Side-chain swaps in a minibinder against a Caenorhabditis SXP/RAL-2 protein

The starting design is a 76-residue minibinder that lays two helices against its target, an SXP/RAL-2 family protein from Caenorhabditis with an Ani s 5-like cation-binding domain. All structures and binding outcomes here are computer predictions, and none has been measured.

Target sequence: MINILLVDNFLISFKRMPEKKEELLAAGLSSEAADGIIRIGEEAEEKAARIGQPKNVLDAIGRIGTLLKDLDTFIKTQSKQDQEAFKKVMEKKKAEMEAAAKK

Starting binder sequence: SPLPPLRSFFDLLINLYIRARRSLRRLRRRLAALEASGLESARAEIRLIRRIIAAFRAVKRALAEMFEIPDNDDDD

Modelled complex:
Amino acid sequence: MINILLVDNFLISFKRMPEKKEELLAAGLSSEAADGIIRIGEEAEEKAARIGQPKNVLDAIGRIGTLLKDLDTFIKTQSKQDQEAFKKVMEKKKAEMEAAAKK
Amino acid sequence: SPLPPLRSFFDLLINLYIRARRSLRRLRRRLAALEASGLESARAEIRLIRRIIAAFRAVKRALAEMFEIPDNDDDD
Repeated sequence: MINILLVDNFLISFKRMPEKKEELLAAGLSSEAADGIIRIGEEAEEKAARIGQPKNVLDAIGRIGTLLKDLDTFIKTQSKQDQEAFKKVMEKKKAEMEAAAKK
Repeated sequence: SPLPPLRSFFDLLINLYIRARRSLRRLRRRLAALEASGLESARAEIRLIRRIIAAFRAVKRALAEMFEIPDNDDDD
């Protein structure tokens, strides 16, 4: 069964990462790109506080989709170096997860 | 299987991809069962599940695009 709390857990995890900017800078992202990513997450949280709990599963998933679309759109406005750094880290993380799953 | 612990922003996004994939597999099994039933009473639930599947596919595709990874429809 799909759990509406999936959205809340995602946003709570996003908010509670205390080293977000340091991680993004260590990944090779510029300060401008890192700040923008963090701001997108903050705006999503502010909106969730205004509009309240998702009404149903479709609403919950849609909010996640909007956040991801905003992230993707923002990254595409950044330098090619920032875009490449973001993709490289995500590829590395996916590979690490796939390797762990095999064991 | 338990998902990896969430330790970073990037791990959070990968975890979301895994959870979306899992949800799609469960939803597709439910949809197949409802469609096989042939029940007129299942039509509203079938429509809702198809919309939820479309929403999760959009999430999964957005993440796959950001990662530039193959987005295998067999997982959808």

The binder's first helix sets Phe9, Phe10, Leu13 and Ile14 against a largely hydrophobic surface that includes target Ile37, Phe86 and Met90. Its second helix runs along target Leu58, Ile61, Ile64 and Leu68. Binder Asp11, Glu65 and Glu68 form salt bridges with target Lys93, Lys76 and Lys87, respectively. Every swap below is in the binder.

The first design is p.Phe10Tyr + p.Ala55Leu. Phe10 sits among target Leu24, Phe86, Val89 and Met90, while Ala55 touches target Ile61. The pair scores far below the start. No reliable pose emerges, so an awkwardly buried hydroxyl and crowding by the larger leucine are both only guesses at the cause.

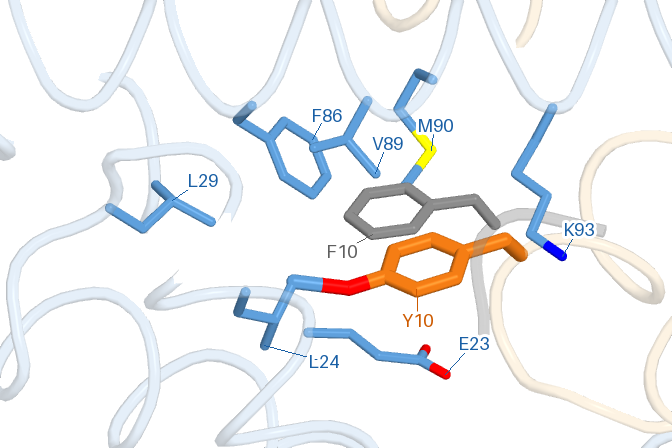
The p.Phe10Tyr swap, with the old side chain gray, the new one orange, and target residues including Leu24, Phe86 and Met90 blue. These views use one predicted model apiece and draw its polar contacts as dashes; only those that persist from model to model count as bonds in the text.

Next, p.Met66Leu changes a second-helix residue lying against target Leu68, Leu71, Asp72 and Phe86. It scores level with the start and is not kept. Leucine retains these contacts except Leu68, which binder Ala62 now touches, suggesting that either medium-sized hydrophobic side chain can serve.

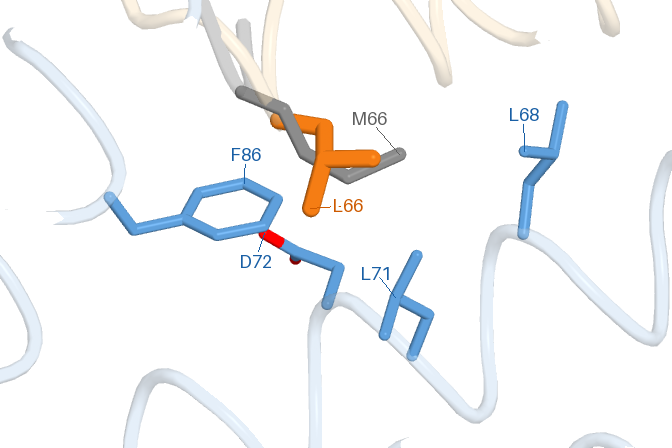
The p.Met66Leu swap beside target Leu68, Leu71, Asp72 and Phe86.

In p.Phe10Ser + p.Phe67Gln, the swaps replace an aromatic ring on each helix, both touching target Met90. This design scores below the start. Its placement is uncertain, but polar side chains probably cover this greasy patch poorly. Neither swap can be blamed alone.

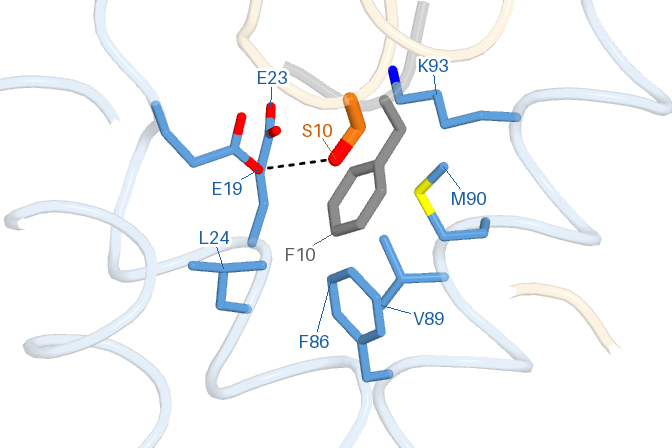
The p.Phe10Ser swap near target Leu24, Phe86, Val89 and Met90.

The design p.Leu13Phe + p.Arg51Tyr alters a first-helix contact with target Met90 and a second-helix contact with target Leu58. It scores far below the start. Either new ring might be hard to accommodate, but there is no dependable structure to explain the drop.

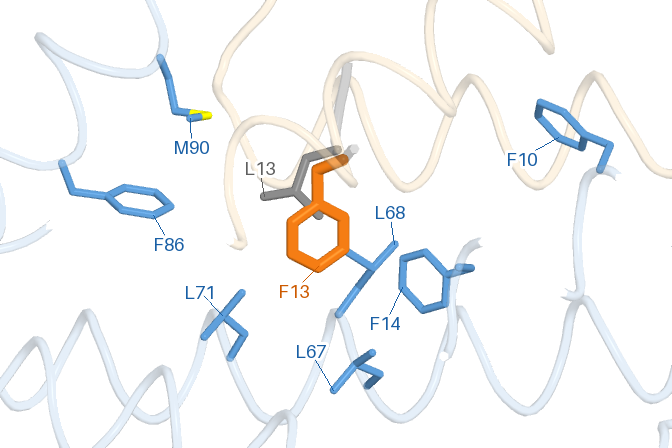
The p.Leu13Phe swap among target Phe10, Leu68, Leu71 and Met90.

With p.Phe9Trp, the change falls on a first-helix ring that contacts target Met17, Ile37, Leu71 and Phe86. The design scores below the start and cannot be placed with confidence. Tryptophan is also aromatic, so its greater bulk or different shape is the likely difficulty.

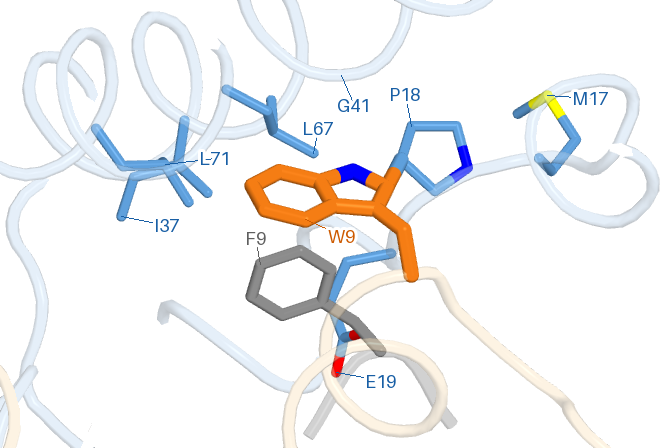
The p.Phe9Trp swap with target Met17, Ile37, Leu67 and Leu71.

On the second helix, p.Phe56Leu replaces a ring resting on target Ile61. This scores above the start and becomes the best design so far. Leu56 keeps Ile61 and adds target Ile2, which binder Ser23 also reaches, although binder Leu16 loses target Ile64. The smaller side chain may let the target's N-terminal segment settle closer.

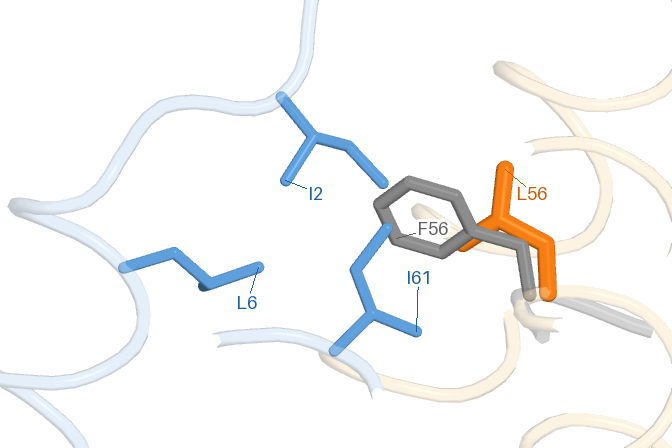
The p.Phe56Leu swap next to target Ile2, Leu6 and Ile61.

Building on Leu56, p.Phe67Met changes another second-helix ring, this one touching target Met90. It scores above the best design so far and is carried forward. Met67 contacts both Met90 and Lys94 of the target, and binder Ala62 gains target Leu68. A flexible hydrophobic chain plausibly follows this surface, including the hydrocarbon stem of the lysine, more closely than a rigid ring.

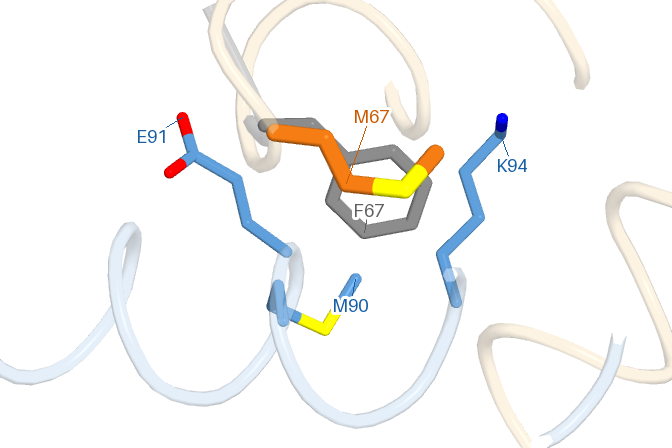
The p.Phe67Met swap alongside target Met90, Glu91 and Lys94.

Then comes p.Phe10Asn + p.Glu65Tyr. Phe10 occupies the patch around target Phe86 and Val89, while Glu65 pairs with target Lys76 but lies near the like-charged target Asp72. The result scores far below the best design so far. With no trustworthy pose, the cause could be a polar amide in hydrophobic surroundings, the missing salt bridge, or both.

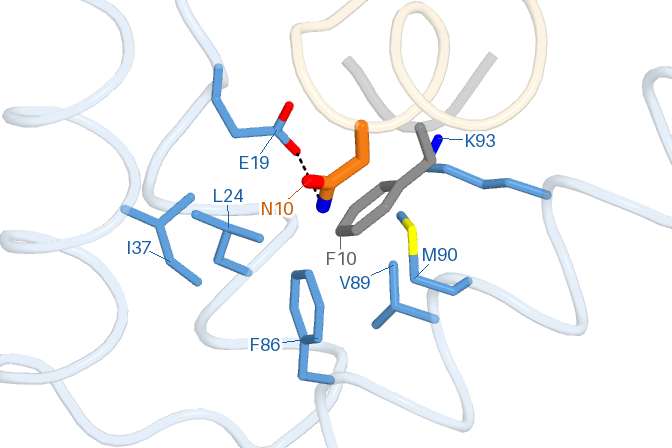
The p.Phe10Asn swap amid target Leu24, Ile37, Phe86 and Val89.

The single swap p.Leu13Trp replaces a leucine that now touches target Phe10 and Met90. It scores below the best design so far. Tryptophan keeps those partners and adds target Leu67, Leu68 and Leu71. However, binder Phe9 loses target Phe86, binder Met67 loses target Lys94, and binder Asp11 gives up its salt bridge. The large ring seems to gain its contacts at its neighbours' expense.

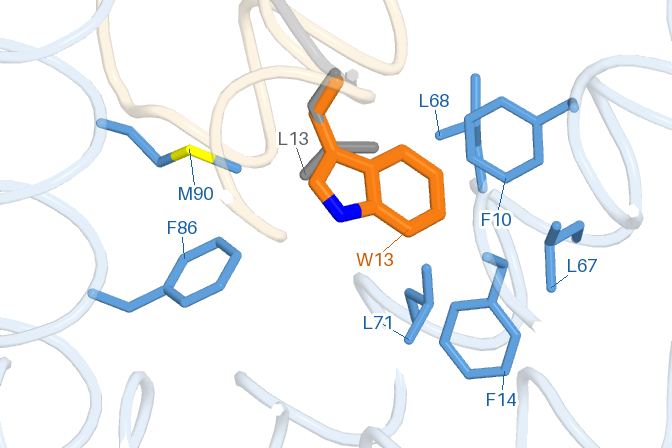
The p.Leu13Trp swap with target Phe10, Leu67, Leu68, Leu71 and Met90.

In p.Met67Lys, lysine takes the place of the methionine lying on target Met90 and Lys94. Against the best design so far, it scores below. Lys67 touches the same residues, so the likely cost is chemical: it brings a positive charge beside a hydrophobic methionine and another lysine.

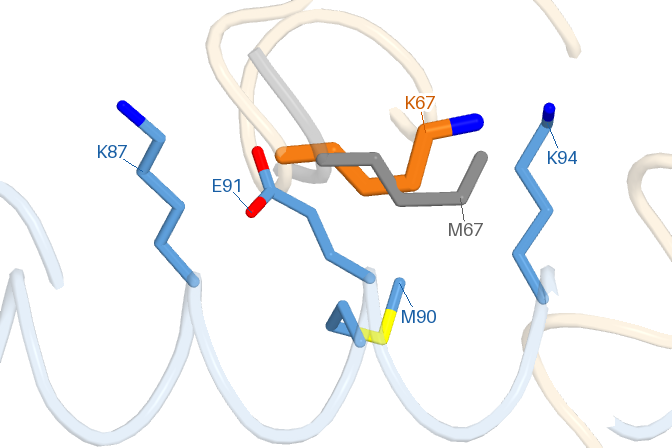
The p.Met67Lys swap near target Lys87, Met90, Glu91 and Lys94.

The swap p.Ala55Trp acts where the second helix meets target Ile61 through a methyl group. This design scores far below the best design so far and yields no convincing pose. The helices probably approach too closely here for a large side chain, which would also fit the earlier pair containing Leu55.

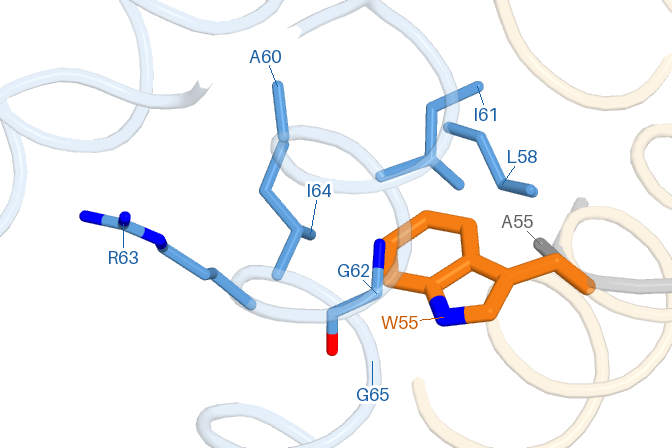
The p.Ala55Trp swap laid onto the earlier design's pose, by target Leu58, Ile61, Gly62 and Gly65.

Next is p.Phe9Leu + p.Glu65Arg. At this stage Phe9 nestles against target Phe14, Lys20, Leu24, Ile37 and Phe86, and Glu65 still pairs with target Lys76. The combination scores below the best design so far. Leu9 makes only a backbone hydrogen bond to target Glu19, while Arg65 merely grazes target Lys87. Both the lost packing and the lost salt bridge could contribute.

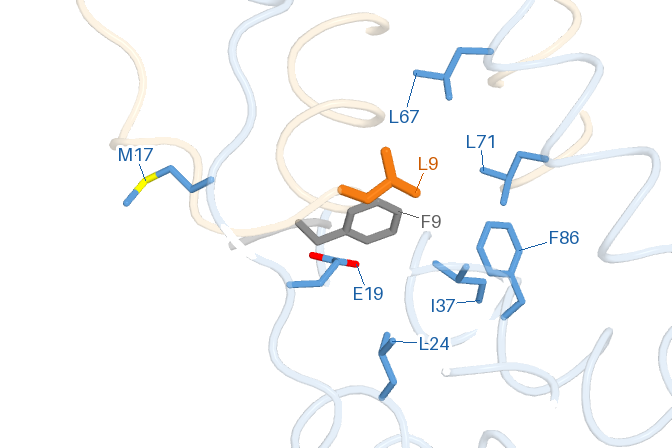
The p.Phe9Leu swap among target Glu19, Leu24, Ile37 and Phe86.

The design p.Leu16Ile + p.Glu68Gly changes a first-helix leucine touching target Phe10 and a loop glutamate salt-bridged to target Lys87. It scores above the best design so far, and both swaps are kept. Ile16 meets target Ile64, Gly68 hardly reaches Lys87, and the binder shifts: its Phe9 leaves target Phe14 and Lys20 for Leu67 and Leu71. The new seating may outweigh the lost salt bridge, though it could stem from either isoleucine's branching or glycine's flexibility.

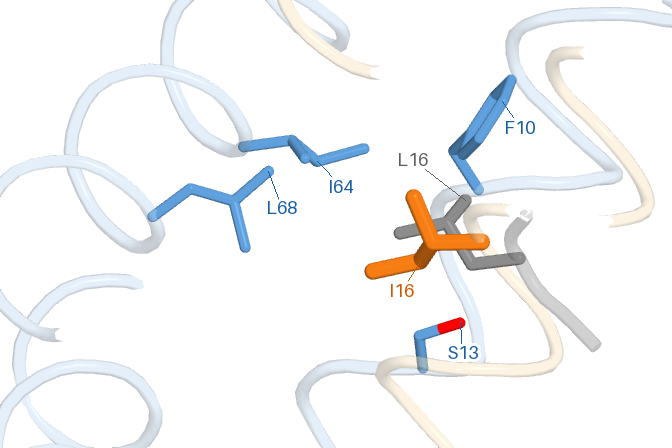
The p.Leu16Ile swap beside target Phe10, Ser13, Ile64 and Leu68.

In p.Phe10Val + p.Ala62Arg, the outgoing ring contacts target Leu24, Ile37, Phe86, Val89, Met90 and Lys93, and the second-helix alanine touches target Leu68. The pair scores above the best design so far and takes its place. Val10 retains Val89 and Lys93, and its backbone hydrogen-bonds to target Glu19. Arg62 lies along target Leu68 and Lys69 and forms a salt bridge with target Asp72, despite the positive target Lys76 nearby. That bridge may offset the smaller footprint of a still hydrophobic valine, but the swaps are not tested separately.

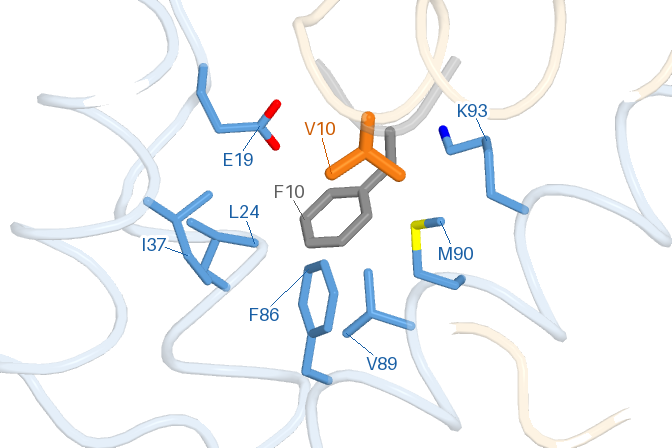
The p.Phe10Val swap with target Glu19, Phe86, Val89 and Lys93.

From there, p.Val10Pro + p.Arg19Gln changes that valine and a first-helix arginine that touches target Asp8 and Phe10 and hydrogen-bonds to the backbone of target Asn9. The design scores below the best design so far. Pro10 keeps only target Val89, Gln19 touches target Leu6 instead, and binder positions 8 to 10 lose their hydrogen bonds to target Glu19. Proline lacks a backbone NH, which plausibly disrupts this network, though removing the arginine may matter too.

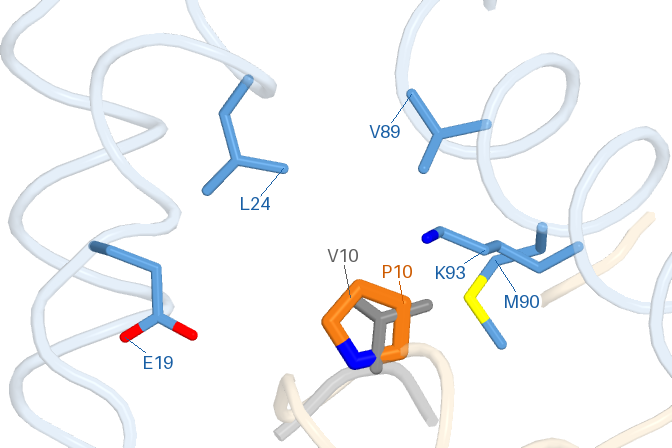
The p.Val10Pro swap near target Glu19, Val89 and Lys93.

The swap p.Arg62Lys exchanges the arginine lying against target Leu68, Lys69 and Asp72. It scores about even with the best design so far, and arginine stays. Lysine loses the Lys69 contact but preserves the salt bridge, suggesting that a long, positive side chain matters more than its exact tip.

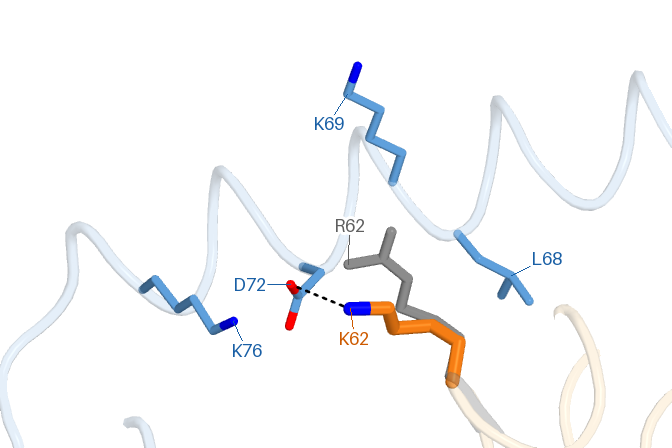
The p.Arg62Lys swap alongside target Leu68, Lys69, Asp72 and Lys76.

The best design overall is p.Phe10Val + p.Leu16Ile + p.Phe56Leu + p.Ala62Arg + p.Phe67Met + p.Glu68Gly. It scores far above the start, and its interface is predicted with confidence.

Final binder sequence: SPLPPLRSFVDLLINIYIRARRSLRRLRRRLAALEASGLESARAEIRLIRRIIAALRAVKRRLAEMMGIPDNDDDD

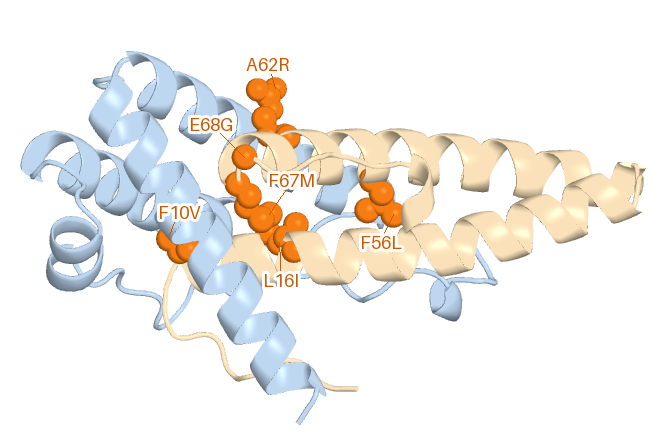
The whole final complex, with the target pale blue, the binder pale orange, and side chains that differ from the start as orange spheres.

Against this target, the predictions favor closely fitted hydrophobic side chains flanked by polar contacts. On the binder's first helix, that means phenylalanine at 9 against target Ile37, Leu67 and Leu71, leucine at 13 and isoleucine at 14 against target Met90, and isoleucine at 16 against target Ile64. Position 10 can be as small as valine, with its backbone NH available to target Glu19. On the second helix, they favor alanine at 55 and leucine at 56 by target Ile61, methionine or leucine at 66, and methionine at 67 across target Met90 and Lys94.

Around this core, the favored design pairs binder Asp11 with target Lys93 and sets binder Arg19, Arg22 and Arg26 near target Asp8. Arginine or lysine at binder position 62 complements target Asp72, while the salt bridge from binder position 68 appears dispensable. Support for Val10, Ile16, Arg62 and Gly68 over the starting residues comes only from paired swaps. The predictions disfavor tryptophan at binder positions 9, 13 and 55, lysine at 67 and, less certainly because other swaps accompany them, polar residues or proline at 10.